Scientist: The target is the cupin domain of a Pseudomonadota protein, annotated as (S)-ureidoglycine aminohydrolase-like. Its sequence is MSLTPIPKGITLDQLDPWGTVADLGSEILEGDPRAFGRMTDGAPDSPVSAAFFGTTRSRFRMVYPFNEQATVVTGAVRLTDESTGQSTHFGVGDSWFVTKGTPVLWEILSDSFVKHYHAVA

The starting design, a 92-residue minibinder, is SLGEYARRLAEAAVAELRRIGTIGTLFLALFVEALLREFEEMVARGASREEVEEFRKWVEIVQKKVEKHGDRRAQRLYREAAEEMLRILEGQ

This is the structural model for those sequences.
Amino acid sequence: MSLTPIPKGITLDQLDPWGTVADLGSEILEGDPRAFGRMTDGAPDSPVSAAFFGTTRSRFRMVYPFNEQATVVTGAVRLTDESTGQSTHFGVGDSWFVTKGTPVLWEILSDSFVKHYHAVA
Amino acid sequence: SLGEYARRLAEAAVAELRRIGTIGTLFLALFVEALLREFEEMVARGASREEVEEFRKWVEIVQKKVEKHGDRRAQRLYREAAEEMLRILEGQ
């Protein structure tokens, strides 16, 4: 049992290198997005986990392997739910919830981007 | 039951990816588990040709990552699991 603060304003240089977004399961469409992150709870494959994730201006796809609630900490992203075609812009402080199995197009609209997410497998 | 062999192979691949224990292989383990769950749901409910084709694309994306980041044992176990899953779904 624990309480972990999730600070505001985290930037890419405060995160650890995680390879590329492709190494984490995405298909890169444009750019060369390196992945950065830091677990705030659990490990990536834990039943419940939480982390900062960050990257750079790019376009990539991912089919979500878990249910996720996320909030933008730095920058902006456009997410398209490819099962419906709905696109939405998310800036700092905006949040989304996405269910496992959803195919999502990611378009990072800023030079750098950071979210905090909570995931349930 | 149908798919039990694929399940055992996928679970063994997951165990090997977790044993390696890097950030990348832990994310891969999560994706392999998600593929297995989707496979089992598709077997249970039946799947359209279109759904099976999308599943095949997803299987191939994960295979590239396992080939890049997994050891020889994880690579072999995942490949065998994926082949069995696709054989079952494409034979319906």

What is the site like?

Colleague: Target residues W18, L24, P44, M62, V63, P65 and F66 offer a nonpolar surface, alongside charged D23, E27, D45, R61 and K100. The binder meets it mainly with helices 2 and 3. All structures and binding effects here are computed, not measured.

Scientist: What does F27V/L30K do in the binder's helix 2?

Colleague: It is predicted to weaken binding. F27 rests on target W18, L24 and P44, and L30 on target D45, P65 and F66. The mutant cannot be placed reliably, so lost nonpolar packing is only an inference.

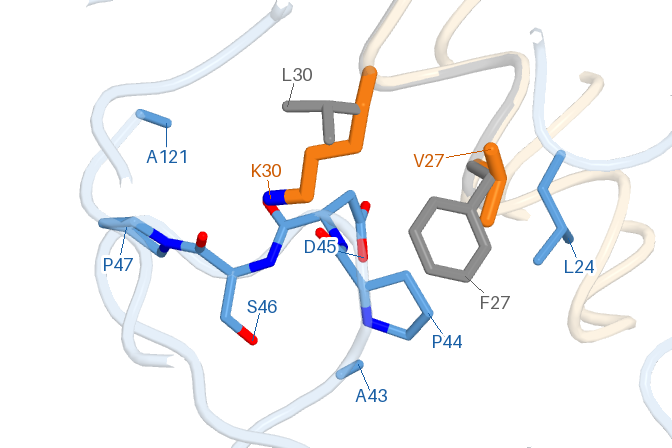
F27V/L30K is overlaid on the earlier pose near target L24, P44 and D45, with old side chains gray, new ones orange and target residues blue. Dashes in these pictures mark polar contacts in a single prediction; the description keeps to bonds found in a majority of the models.

Scientist: And V62Y/K65V in helix 3?

Colleague: Predicted affinity increases greatly, making this the running best. Y62 reaches target G25, where valine has no stable contact, while position 65 shifts from target A22 to D23. Binder K57 also gains a salt bridge to target E27. A ring may fit well over glycine's exposed backbone, but neither edit is isolated.

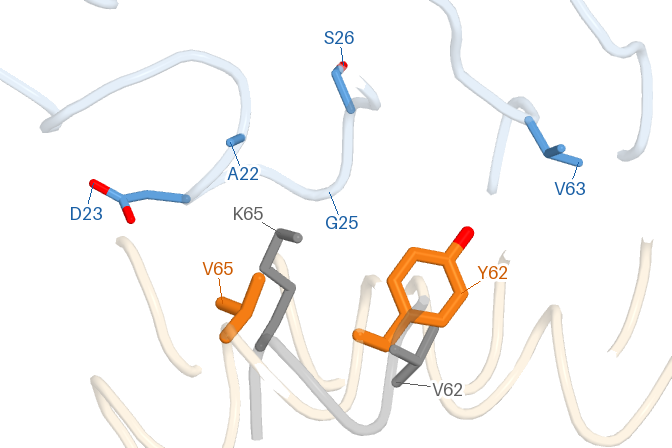
V62Y/K65V is shown with target A22, D23 and G25.

Scientist: What about I23M/R37V in helix 2?

Colleague: It ranks about the same and is set aside. Methionine keeps isoleucine's contacts with target W18 and P44 and adds M39. Valine removes a positive charge beside target K100, but also most of the packing there.

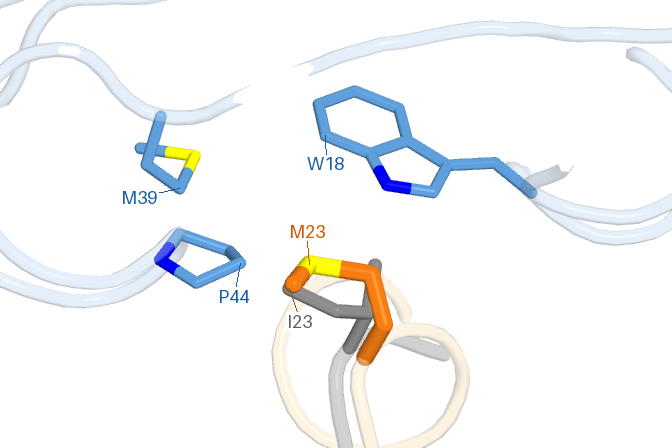
I23M appears with target W18, M39 and P44.

Scientist: R18K/L26V, in helices 1 and 2?

Colleague: Predicted affinity hardly moves, so neither is kept. Lysine preserves the salt bridge to target D45, and valine still lies against target P44 and D45.

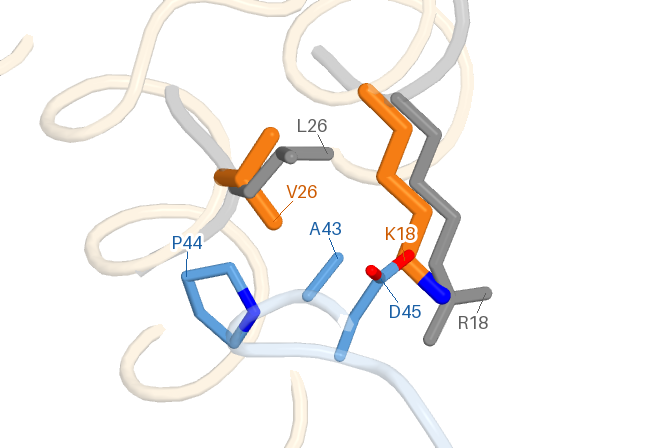
R18K/L26V is shown beside target A43, P44 and D45.

Scientist: How does I23L/F27L fare in helix 2?

Colleague: It ranks level with the running best, which stays. L23 adds target L24, while L27 gives up target W18 and binder V65 loses target D23. Both leucines still cover nonpolar surface, which may be enough.

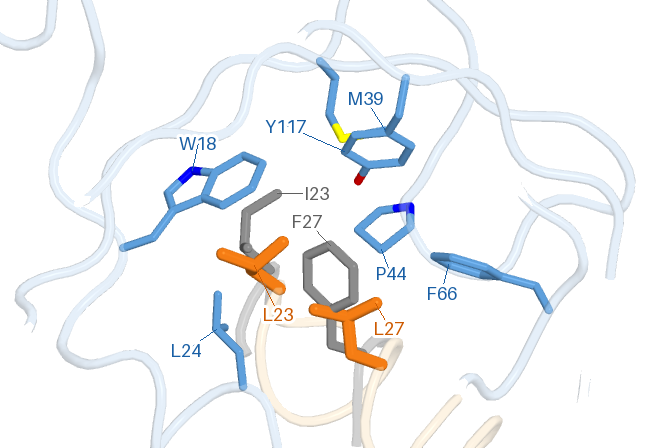
I23L/F27L appears with target W18, L24 and P44.

Scientist: And F31I/W58M, across helices 2 and 3?

Colleague: That mutant ranks far worse. Position 31 loses target L24, G25 and M62, keeping only P65; position 58 loses target R61 and M62, keeping V63. Binder A34, R37 and K57 lose contacts too. The smaller side chains probably cannot span what the rings cover.

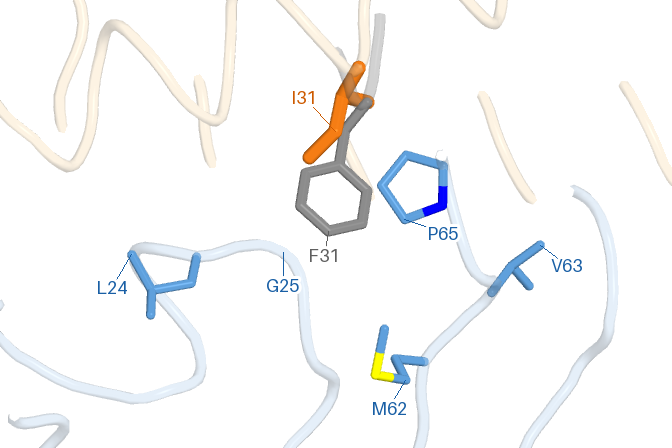
F31I is shown with target L24, G25, M62 and P65.

Scientist: What about I23A/K68N, in the same helices?

Colleague: Predicted affinity decreases sharply. Alanine keeps target W18 but no longer reaches P44, and asparagine gives up lysine's salt bridge to target D23. Either loss could be responsible.

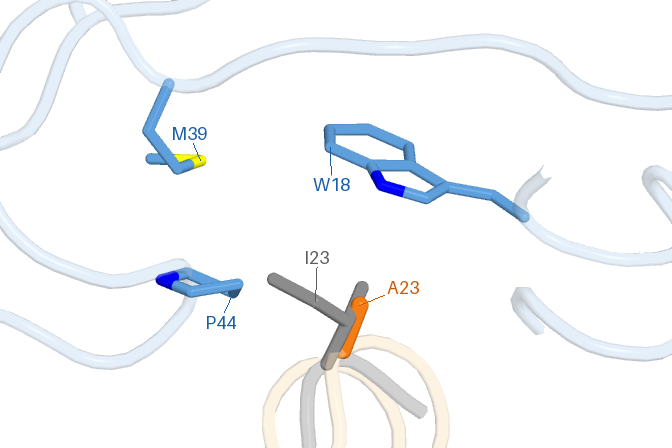
I23A appears beside target W18 and P44.

Scientist: F27M with K57M in helix 3?

Colleague: Predicted binding is essentially unchanged, and neither is kept. M27 retains target P44 but loses W18 and L24, while M57 drops the salt bridge to target E27. Removing lysine's charge near target R61 may partly compensate.

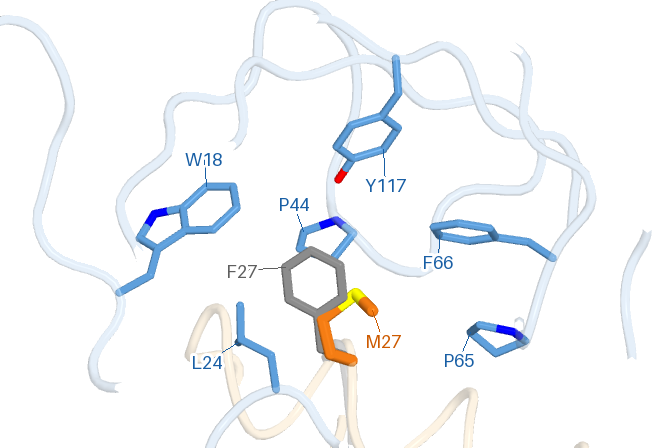
F27M is shown with target W18, L24 and P44.

Scientist: What does R18S/R37E do?

Colleague: It is predicted to strengthen binding and becomes the running best. Serine replaces the salt bridge to target D45 with a hydrogen bond. Glutamate turns a like-charge encounter with target K100 into a salt bridge, and binder L30 gains target P44. The charge reversal is a plausible cause, though the edits come together.

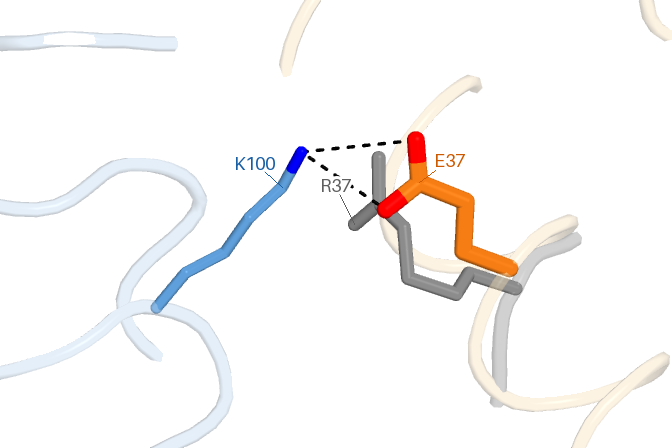
R37E appears with target K100.

Scientist: And L30Y/K57E?

Colleague: It is predicted to weaken binding greatly. Tyrosine keeps leucine's contacts, adding target A121 and a hydrogen bond to the backbone of target S46. E57 loses the salt bridge to target E27. Repulsion between the glutamates or an awkward fit of the ring might outweigh the added contacts.

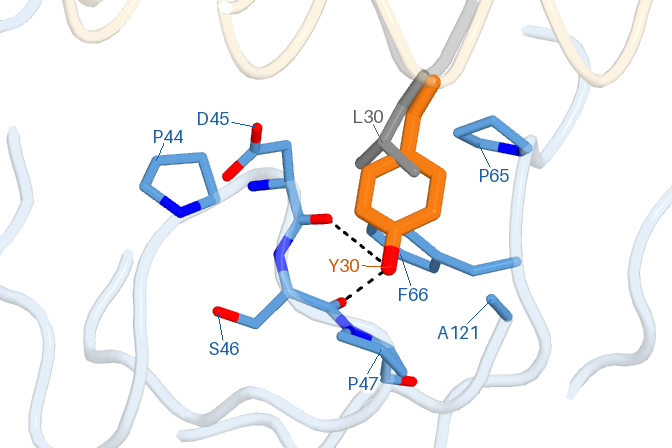
L30Y is shown with target P44, S46, F66 and A121.

Scientist: How about G24P/F31H in helix 2?

Colleague: This ranks better, and both edits carry forward. Binder G24 only grazes target L24, whereas proline sits against target D23. Histidine keeps target P65 and trades phenylalanine's other packing for a hydrogen bond to the backbone of target L24. Binder F27 gains target F66. Proline's rigidity and the new polar contact may both help.

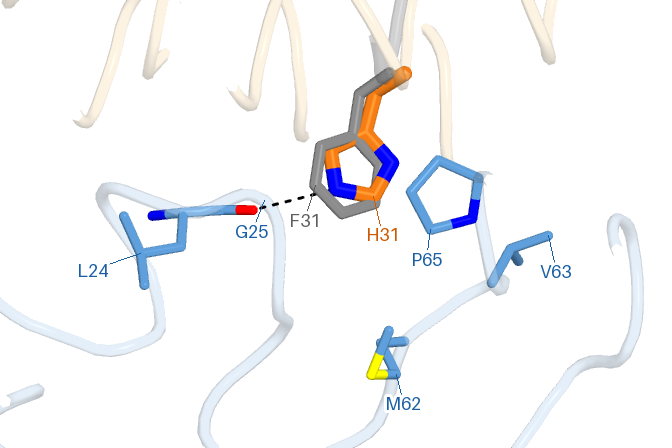
F31H appears with target L24, G25 and P65.

Scientist: Then P24N/W58K?

Colleague: Predicted affinity decreases. Asparagine exchanges packing on target D23 for a hydrogen bond to the backbone of target W18. K58 keeps only target V63, losing R61 and M62. Binder H31 and I61 gain contacts, but S18 and K57 lose their polar ones. Lysine probably replaces tryptophan's broad face poorly, especially near an arginine.

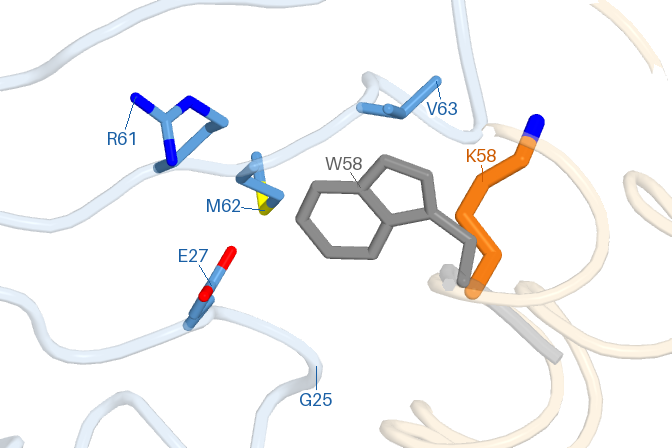
W58K is shown with target R61, M62 and V63.

Scientist: What of L26K/A34W in helix 2?

Colleague: The ranking barely shifts, so the running best stands. K26 adds target A43 and a salt bridge to D45, while position 34 moves from target P65 to V63, K100 and G101. Binder L30 loses target P44. The contacts don't explain why the gains bring nothing.

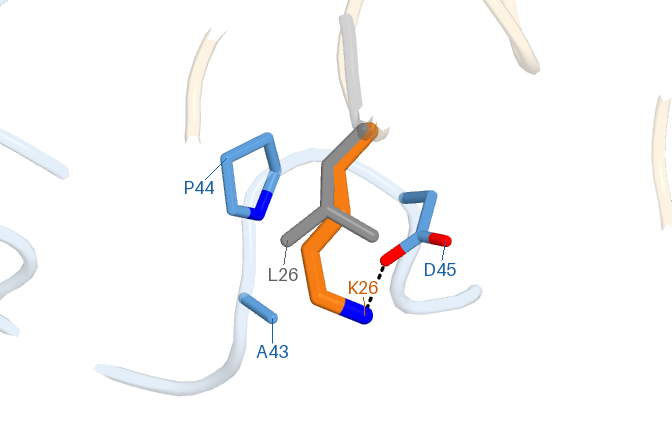
L26K appears beside target A43, P44 and D45.

Scientist: And A34L/K57M?

Colleague: Predicted affinity holds steady, and neither carries forward. Leucine trades target P65 for K100 and G101. M57 loses the bridge to target E27, but binder E54 forms one with target R61, perhaps offsetting it.

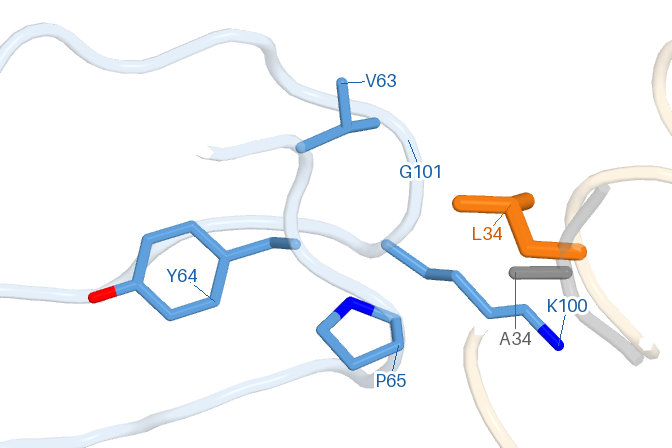
A34L is shown with target P65, K100 and G101.

Scientist: H31V with I61S in helix 3?

Colleague: It ranks far worse. In the running best, H31 bonds to the backbone of target L24, and I61 leans on target E27. Valine's side chain cannot hydrogen-bond and serine offers little packing, but without a reliable pose that explanation is tentative.

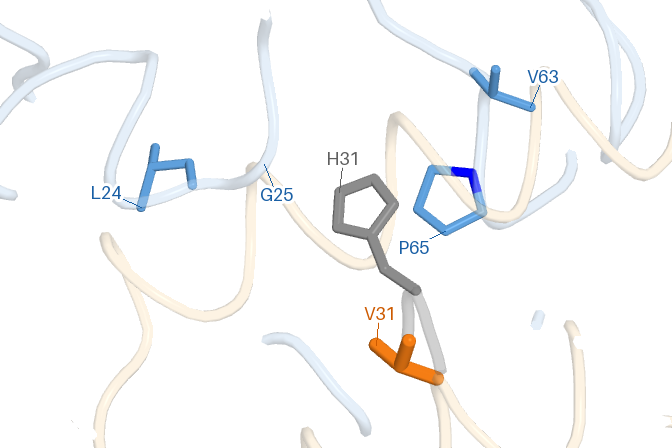
H31V is overlaid on the earlier pose near target L24, G25 and P65.

Scientist: What does S18H/K68N do?

Colleague: It leaves predicted binding about the same and is not kept. Histidine, like serine, hydrogen-bonds to target D45, while N68 again loses the bridge to target D23. That suggests I23A drives the earlier I23A/K68N drop, although the backgrounds differ.

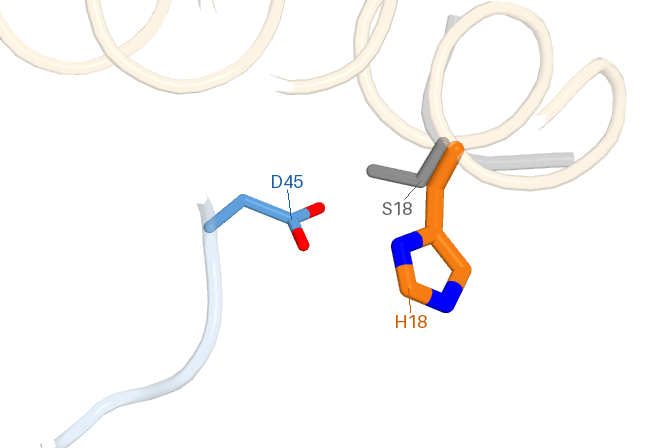
S18H appears with target D45.

Scientist: And H31F/V65R?

Colleague: This mutant ranks worse. Phenylalanine adds packing on target L24, G25 and M62 but forfeits the backbone hydrogen bond. Arginine bridges to target D23, which valine only brushes, and binder F27 loses target F66. The hydrogen bond may be worth more than the packing, or position 65 may disfavor a long cation.

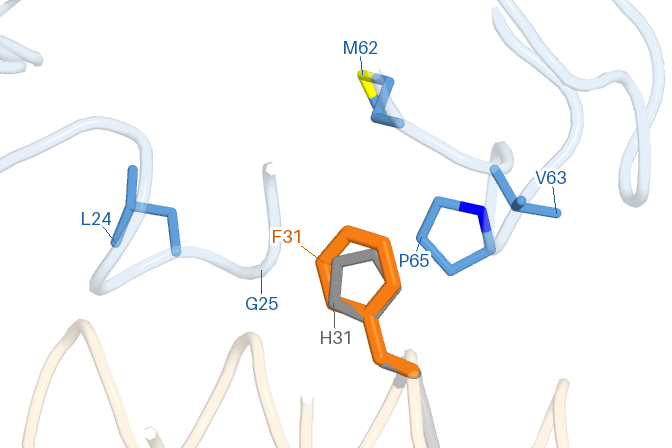
H31F is shown with target L24, G25, M62 and P65.

Scientist: How about I23Y/V65Q?

Colleague: Predicted affinity is little changed, so the running best stays. Tyrosine keeps target W18 and P44 and adds M39. Glutamine hydrogen-bonds to the backbone of target A22, while binder F27 loses target F66. These changes may balance out.

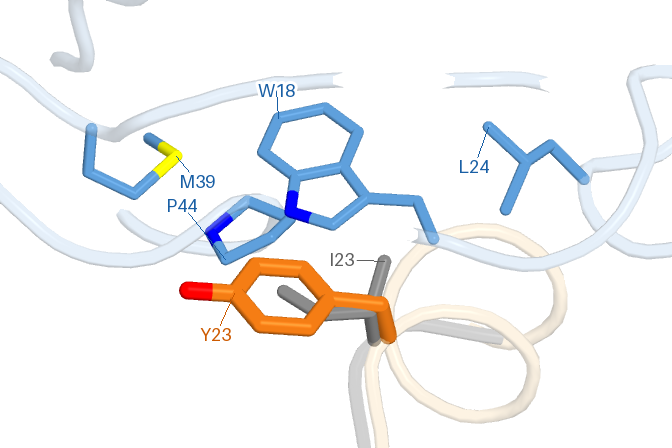
I23Y appears with target W18, M39 and P44.

Scientist: Which design is best overall?

Colleague: The one combining V62Y/K65V, R18S/R37E and G24P/F31H. It ranks far better than the start, with a confidently predicted interface. Its sequence is SLGEYARRLAEAAVAELSRIGTIPTLFLALHVEALLEEFEEMVARGASREEVEEFRKWVEIYQKVVEKHGDRRAQRLYREAAEEMLRILEGQ

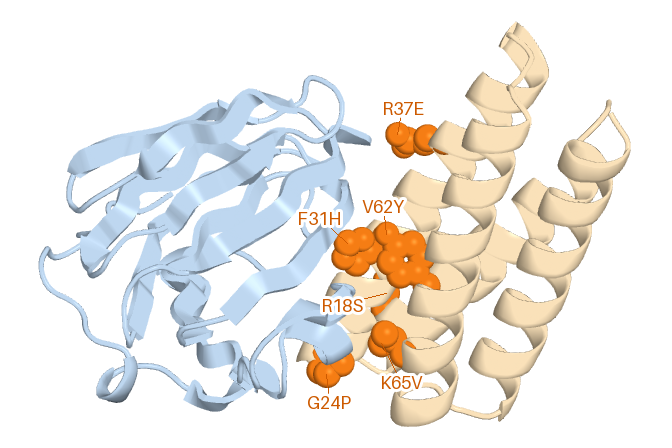
The final complex shows the target in pale blue and the binder in pale orange, with side chains that differ from the start as orange spheres.

Scientist: So what does this target want from a binder?

Colleague: Paired edits leave individual credit uncertain, but the predictions favor a largely nonpolar helix 2 face, with binder positions 23, 27 and 30 covering target W18, P44, P65 and F66. Position 23 accepts several sizeable side chains, and 27 accepts phenylalanine, leucine or methionine. They also favor proline at 24, histidine at 31 for the target backbone, glutamate at 37 opposite target K100, aromatic rings at 58 and 62, and an uncharged residue at 65. Binder positions 18, 26 and 34 look tolerant, and probably 68 too.

The changes to avoid, judging by the mutants that rank worse, are alanine at 23, valine at 27, lysine or tyrosine at 30, valine or isoleucine at 31, glutamate at 57, serine at 61 and loss of binder W58. Extra contacts alone do not reliably raise predicted affinity.